A binder for this site on the DUF1353 domain-containing protein has to cover a largely helical patch of aromatic and aliphatic side chains while accommodating the lysines and arginine among them. The chemical problem is to shield the greasy surface from water without stranding those positive charges.

Target sequence: MEINRLNTSPIDDKYWEVLEEYSYETSKGLVVVPKGFRTDYASVPKIFRNIINTYGKHGRAAVVHDWLYSSQCKIDITRAEADKIFLEIMVEWNVKKYKRLLMYYLVRMFGGSHFRKGD

Starting minibinder, 73 residues: NEEEKKEIKELALELINIMKKDLEEGDDEELLMIYGDEASEIAKEQGISIFEAVRKFANMTIAFFEKLIAEMQ

The two are predicted to dock like this:
Amino acid sequence: MEINRLNTSPIDDKYWEVLEEYSYETSKGLVVVPKGFRTDYASVPKIFRNIINTYGKHGRAAVVHDWLYSSQCKIDITRAEADKIFLEIMVEWNVKKYKRLLMYYLVRMFGGSHFRKGD
Amino acid sequence: NEEEKKEIKELALELINIMKKDLEEGDDEELLMIYGDEASEIAKEQGISIFEAVRKFANMTIAFFEKLIAEMQ
């Protein structure tokens, strides 16, 4: 459940910045994304980057998921749990079924090299 | 591991089935509503109609995941 409005702005070709603290209540508790957090989706195959860029740059699910993946996030959570939260938020916001399955598959398959790695 | 590979394979098969059903049952307007956002860049890049692009996107996605499944054997 979204607690407040997501506010992001582009920094450059790759990154978007969270302009205000963003709080989201999830199945694993409250997730608080700090102001200044920067997000990208470099882990996806080129054929699907337009899908991720459209939703990932401005999407609620994408911002929360990227934060959960970040080494800065201290929430005790597995990658599988973070990926499930991504899907949960997309379902909550009525993302088309094929899109949410595609994006969920992509993070399940390709996200492991990015989970809790140094920024 | 083998359980994670099984989960990923099952997800890919579900996606393939959904997209194949859409292609089989959907008319041009329905496919545009489903895939139009993703297809618009393909249409622009390849100089094809948006109706051609929605079918191309769906078929390319299906082919990608069918290949991944085959490679996971």

At the start, binder helix 1 ran along the target from Lys97 to Met109, helix 2 met Ile51, Lys96, Tyr98 and Lys99, and helix 3 reached from the region around Phe48 to Tyr105. All structures and binding changes were computed, and none was measured at the bench. Each mutant was made from and compared with the template, meaning the best design at that point.

## Mutant 1: p.Tyr35Asp

The p.Tyr35Asp mutant was expected to bind more weakly than the starting template. Tyr35, on binder helix 2, had rested against target Tyr98. Replacing an aromatic ring with a short carboxylate plausibly removed useful packing, but the mutant could not be placed reliably on the target, so its contacts were unknown.

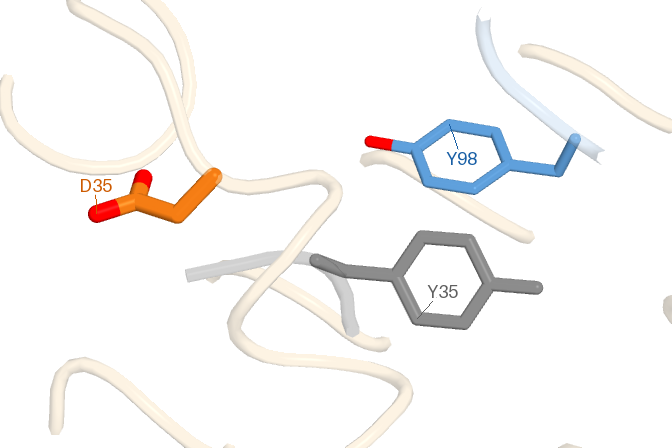
Here p.Tyr35Asp is laid onto the template's pose beside target Tyr98, with the old side chain gray, the new one orange and the target blue. Throughout, dashed lines are the polar contacts of just the one model drawn; a bond that most other predictions lack is treated as absent in the text.

## Mutant 2: p.Phe65His

The p.Phe65His mutant was no different from the template in predicted binding and was not kept. On binder helix 3, phenylalanine had touched target Phe48, Leu102 and Tyr105. Histidine lost only Leu102, suggesting that a smaller, more polar ring could serve equally well between the two aromatics.

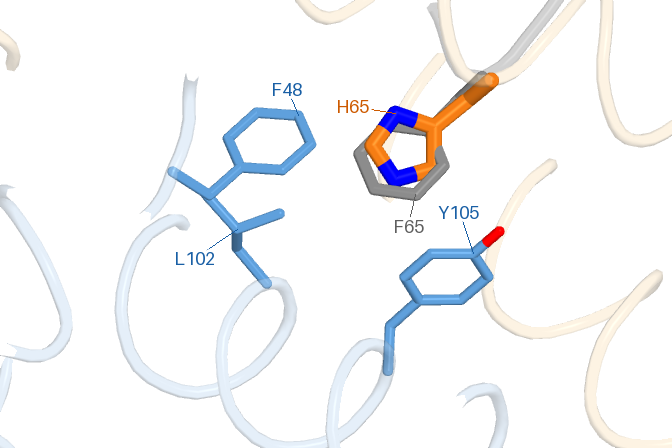
The site of p.Phe65His, with target Phe48, Leu102 and Tyr105.

## Mutant 3: p.Leu68Lys

For p.Leu68Lys, predicted binding was higher, and this mutant became the template. Leu68 on binder helix 3 had lain against target Tyr105, whereas lysine only grazed Tyr105 and Phe110. A flexible, charged side chain may suit the edge of the interface, but the contacts did not explain the gain.

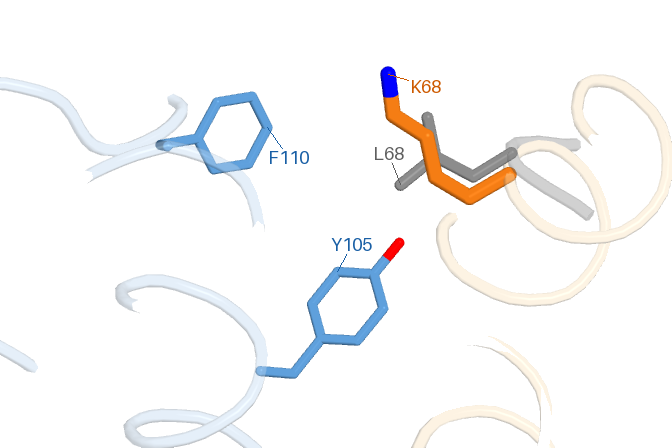
The site of p.Leu68Lys, with target Tyr105 and Phe110.

## Mutant 4: p.Glu14Ile

In this binder, p.Glu14Ile reduced modelled binding. Glu14 on helix 1 had formed a salt bridge with target Lys97 and leaned on Leu101. Isoleucine could not pair with the charge and scarcely reached Leu101, so the added hydrophobicity apparently bought nothing in return.

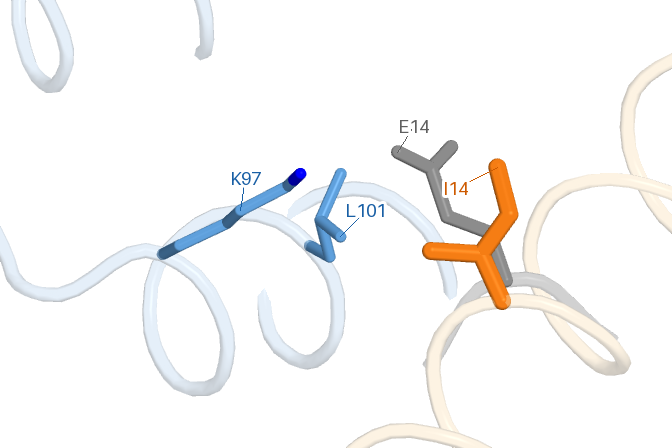
A close view of p.Glu14Ile beside target Lys97 and Leu101.

## Mutant 5: p.Glu38Lys

The p.Glu38Lys mutant was expected to bind about as tightly as the template, which stayed in place. Glu38 on binder helix 2 had touched target Ile51, hydrogen-bonded to Tyr98 and paired with Lys99. Lysine instead lay against Asn50 and Ile51 and hydrogen-bonded to the Asn50 backbone. Binder Asp37 took over the bonds to Tyr98 and Lys99, which probably cushioned the charge reversal.

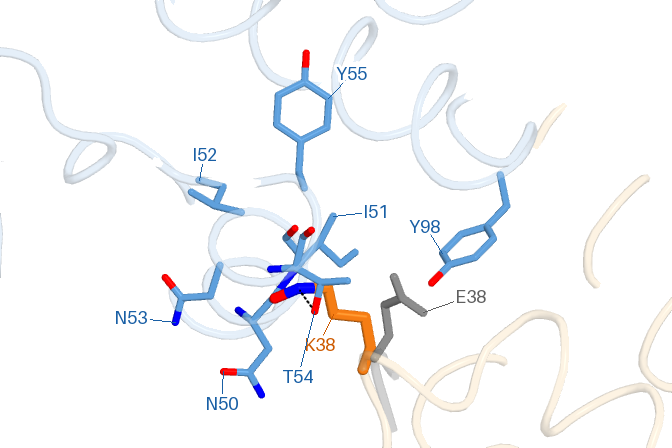
The surroundings of p.Glu38Lys, including target Asn50, Ile51 and Tyr98.

## Mutant 6: p.Phe57Glu

The p.Phe57Glu mutant was a weaker predicted binder than the template. Phe57 on binder helix 3 had spanned target Ile51 and Tyr98, while glutamate only brushed Ile51. A new salt bridge between binder Asp37 and target Lys96 seemingly could not repay the lost nonpolar packing.

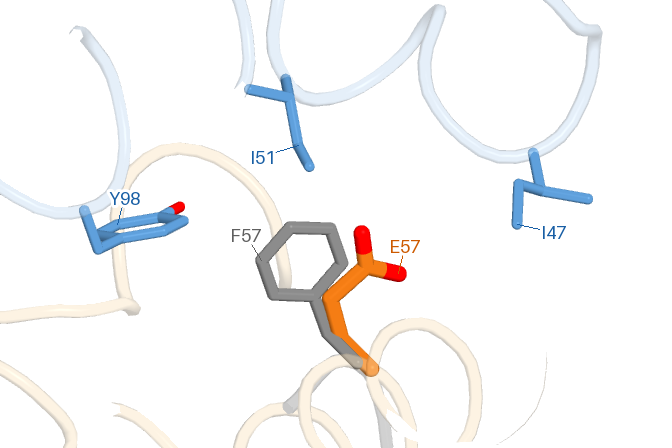
The site of p.Phe57Glu, with target Ile47, Ile51 and Tyr98.

## Mutant 7: p.Phe65Leu

For p.Phe65Leu, computed binding was much higher, and the mutation joined p.Leu68Lys in the template. Binder Phe65 had been touching target Leu102 and Tyr105, and leucine kept only Tyr105. Elsewhere, binder Leu15 gained target Leu101 and Tyr105, and binder Glu38 settled against target Lys99. Binder Glu7 lost a hydrogen bond to target Tyr104, and binder Glu14 left Leu101. The smaller aliphatic side chain may have let neighboring residues seat better, something the polar histidine ring had apparently not achieved.

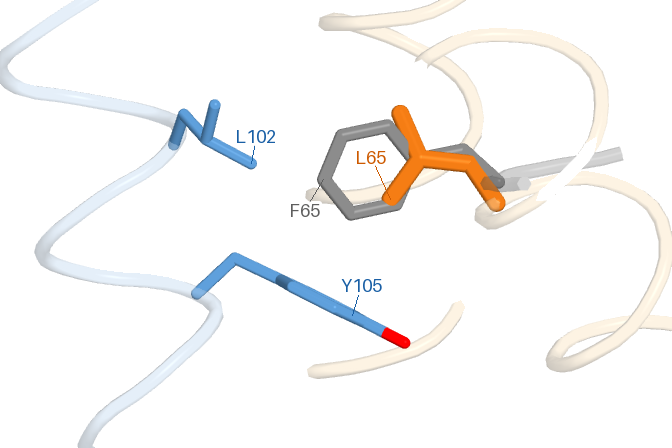
A close view of p.Phe65Leu beside target Leu102 and Tyr105.

## Mutant 8: p.Phe64Leu

In this binder, p.Phe64Leu lowered predicted binding. Phe64 on helix 3 had reached target Pro45, Phe48 and Phe110, but leucine met only Phe48. Binder Leu15 also lost target Tyr105, and binder Thr61 lost target Phe48. Unlike its neighbor at position 65, this ring seemed necessary to span its partners.

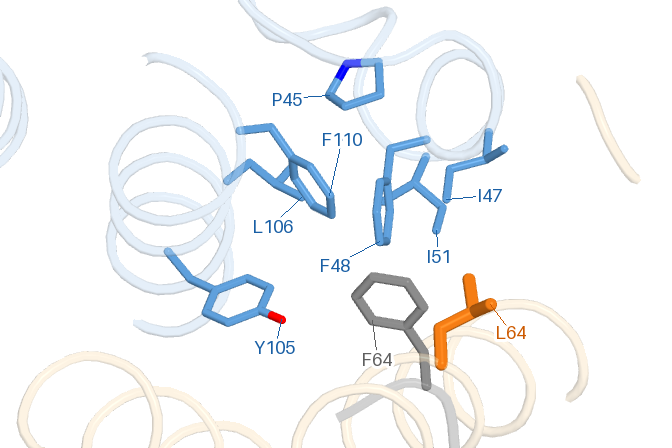
The surroundings of p.Phe64Leu, including target Pro45, Phe48 and Phe110.

## Mutant 9: p.Glu7Gln

The p.Glu7Gln mutant was expected to match the template in binding and was not carried forward. Glu7 on binder helix 1 had formed a salt bridge with target Arg108, and glutamine made no lasting contact. The bridge was probably worth little, as is common for ion pairs exposed to water.

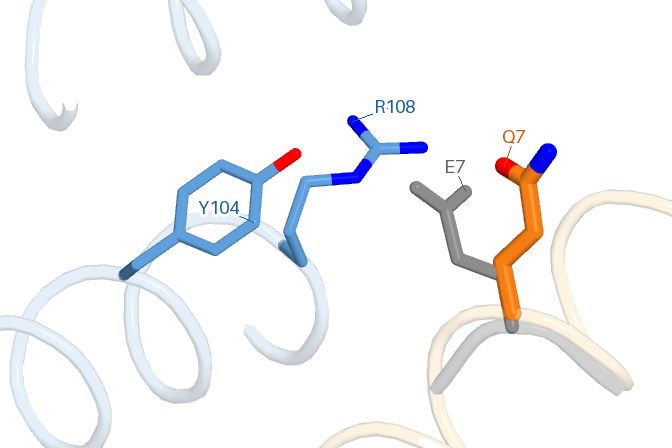
The site of p.Glu7Gln, with target Tyr104 and Arg108.

## Mutant 10: p.Glu38Phe

The p.Glu38Phe mutant was modelled as a weaker binder than the template. The ring lay against target Asn50, Ile51, Tyr98 and Lys99 but gave up glutamate's hydrogen bond and salt bridge, and binder Leu15 lost target Tyr105. Binder Asp37 again paired with Lys99, this time without bonding to Tyr98. Incomplete polar compensation, or the ring's bulk, may explain the difference from lysine.

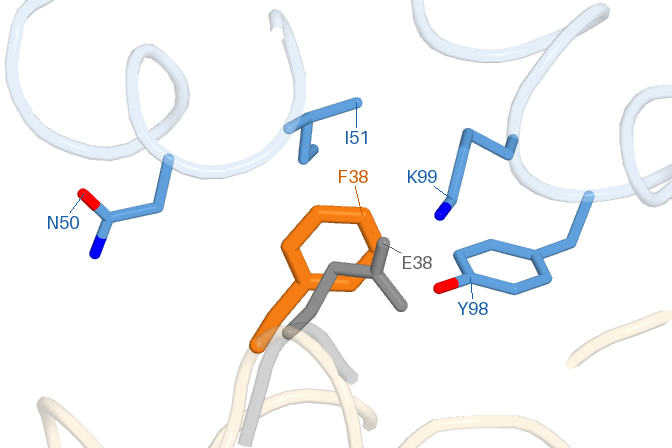
A close view of p.Glu38Phe among target Asn50, Ile51, Tyr98 and Lys99.

## Mutant 11: p.Ile8Glu

For p.Ile8Glu, predicted binding held steady, and the template was unchanged. Ile8 on binder helix 1 had touched target Tyr105, Arg108 and Met109, of which glutamate kept only Met109. Binder Glu14 regained target Leu101, while binder Met72 lost Met109. The isoleucine apparently contributed less than its contacts suggested.

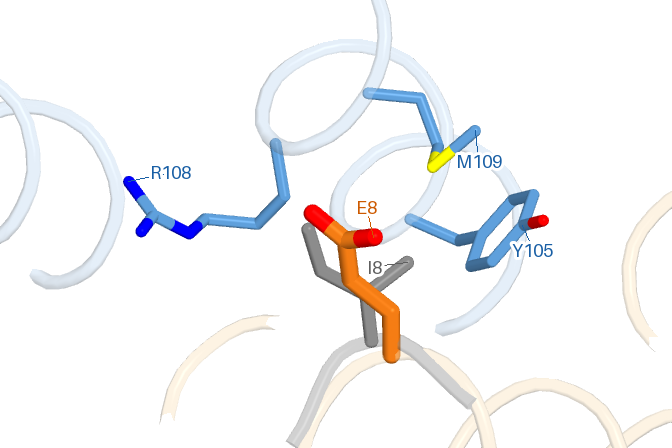
The site of p.Ile8Glu, with target Tyr105, Arg108 and Met109.

## Mutant 12: p.Tyr35Asn

In this binder, p.Tyr35Asn sharply reduced computed binding. Asparagine still touched target Tyr98 and even added a hydrogen bond to it, but binder Glu38 stopped packing against target Tyr98 and Lys99. A small amide was presumably a poor substitute for the broad surface of tyrosine.

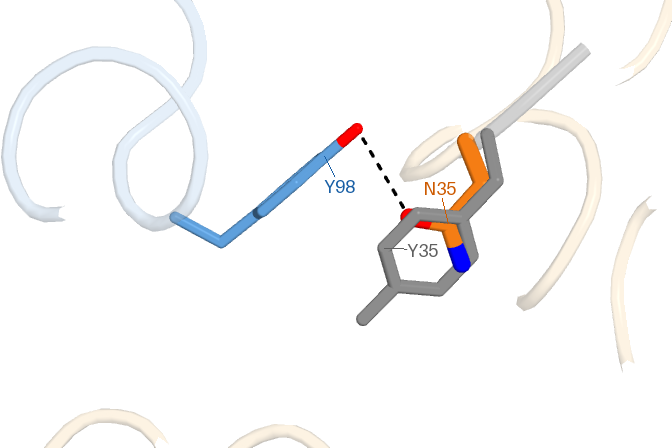
A close view of p.Tyr35Asn beside target Tyr98.

## Mutant 13: p.Phe64Val

The p.Phe64Val mutant was expected to bind less tightly than the template. Like leucine, valine kept target Phe48 but missed Pro45 and Phe110, and binder Leu15 again lost target Tyr105. This reinforced the inference that position 64 needed reach as well as hydrophobicity.

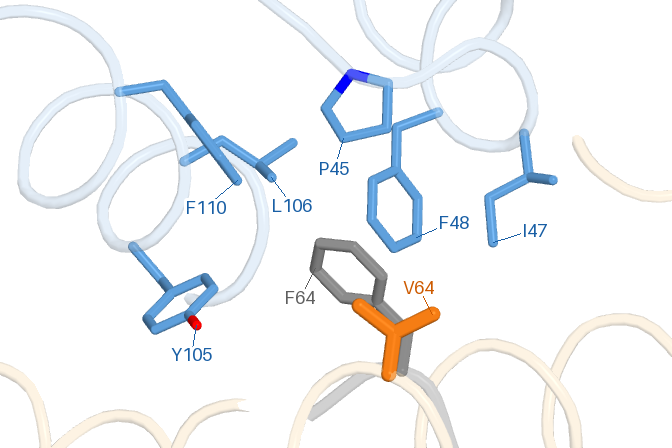
The surroundings of p.Phe64Val, including target Pro45, Phe48 and Phe110.

## Mutant 14: p.Glu7Lys

The p.Glu7Lys mutant was much like the template in modelled binding and was set aside. The salt bridge to target Arg108 disappeared, and lysine found no stable partner. With both neutralization and reversal tolerated, the charge at binder position 7 appeared unimportant.

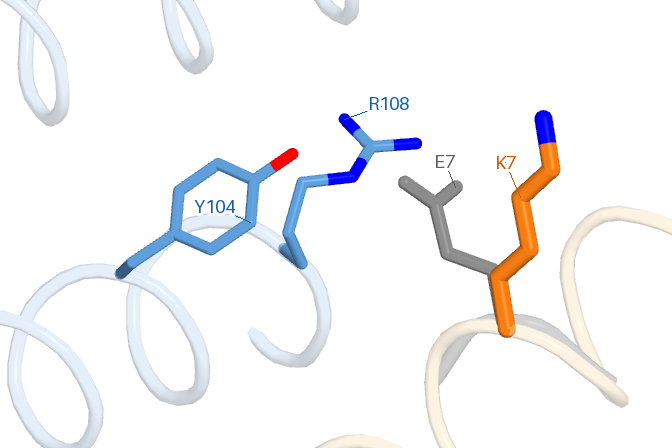
The site of p.Glu7Lys, with target Tyr104 and Arg108.

## Mutant 15: p.Glu38Asp

For p.Glu38Asp, computed binding stayed level, so the template kept glutamate. The shorter acid no longer packed against target Tyr98 but preserved the hydrogen bond to it, the Lys99 salt bridge and packing against Ile51 and Lys99, which probably sufficed. Binder Leu15 lost target Tyr105 here too, so that loss alone was unlikely to explain the earlier declines.

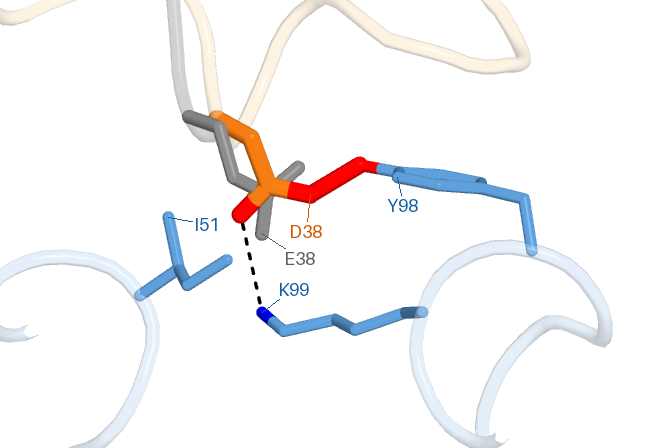
A close view of p.Glu38Asp among target Ile51, Tyr98 and Lys99.

## Mutant 16: p.Tyr35His

In this binder, p.Tyr35His weakened predicted binding. Histidine stayed against target Tyr98, but binder Glu38 again lost its packing with target Tyr98 and Lys99. The penalty was milder than with asparagine, consistent with a smaller ring partly replacing tyrosine.

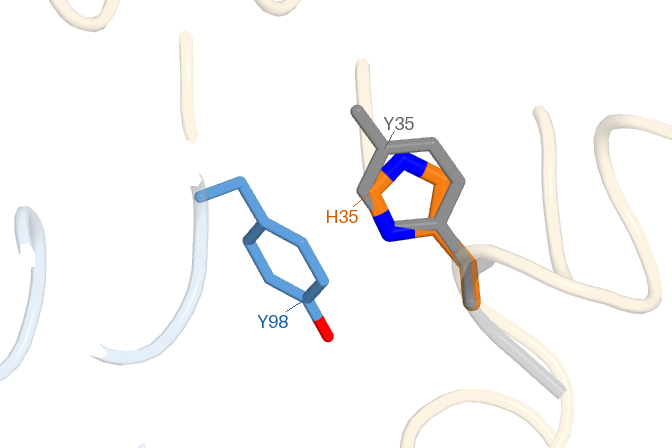
The site of p.Tyr35His, with target Tyr98.

## Mutant 17: p.Leu15Ile

The p.Leu15Ile mutant was expected to bind more tightly than the template, and it was kept. Leu15 on binder helix 1 had touched target Tyr98, Leu101, Leu102 and Tyr105. Isoleucine released Tyr98, which binder Met19 picked up, while binder Glu14 returned to Leu101. Moving the side chain's branch nearer the backbone may have improved the fit of this whole helical face.

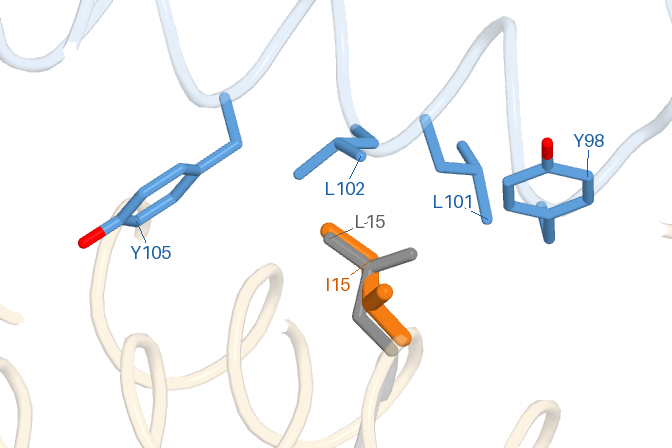
A close view of p.Leu15Ile among target Tyr98, Leu101, Leu102 and Tyr105.

## What the predictions favored

The best design overall combined p.Leu68Lys, p.Phe65Leu and p.Leu15Ile, and its predicted binding was far stronger than that of the start, with a confidently modelled interface.

Its sequence: NEEEKKEIKELALEIINIMKKDLEEGDDEELLMIYGDEASEIAKEQGISIFEAVRKFANMTIAFLEKKIAEMQ

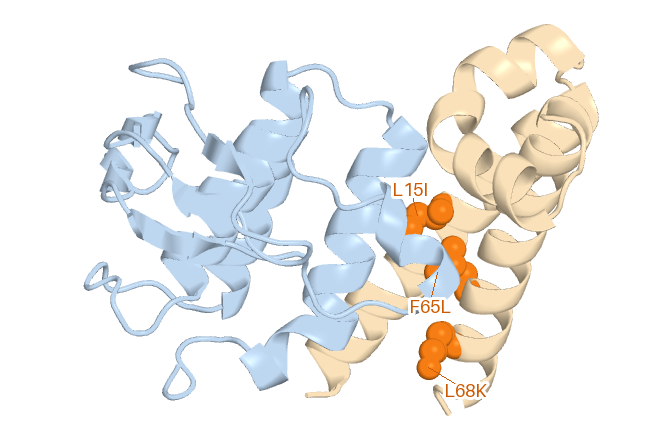
The whole final complex, with the target pale blue, the binder pale orange and the side chains from p.Leu15Ile, p.Phe65Leu and p.Leu68Lys as orange spheres.

The predictions favored an interface carried by binder aromatics: Tyr35 and Phe57 against target Tyr98, and Phe64 against target Phe48 and Phe110. Around target Tyr105 they preferred particular aliphatic shapes, isoleucine at binder position 15 and leucine at 65. They also preferred lysine to leucine at 68, although it made no steady contact in the final complex.

Among the binder's polar positions, 14 did better with glutamate than isoleucine, and 38 accepted either acid, or lysine when Asp37 took over its bonds. Position 7 tolerated both changes of charge, and position 8 tolerated glutamate. The changes to avoid, on these predictions, were smaller or charged replacements for the rings at 35, 57 and 64, and hydrophobic replacements for the glutamates at 14 and 38.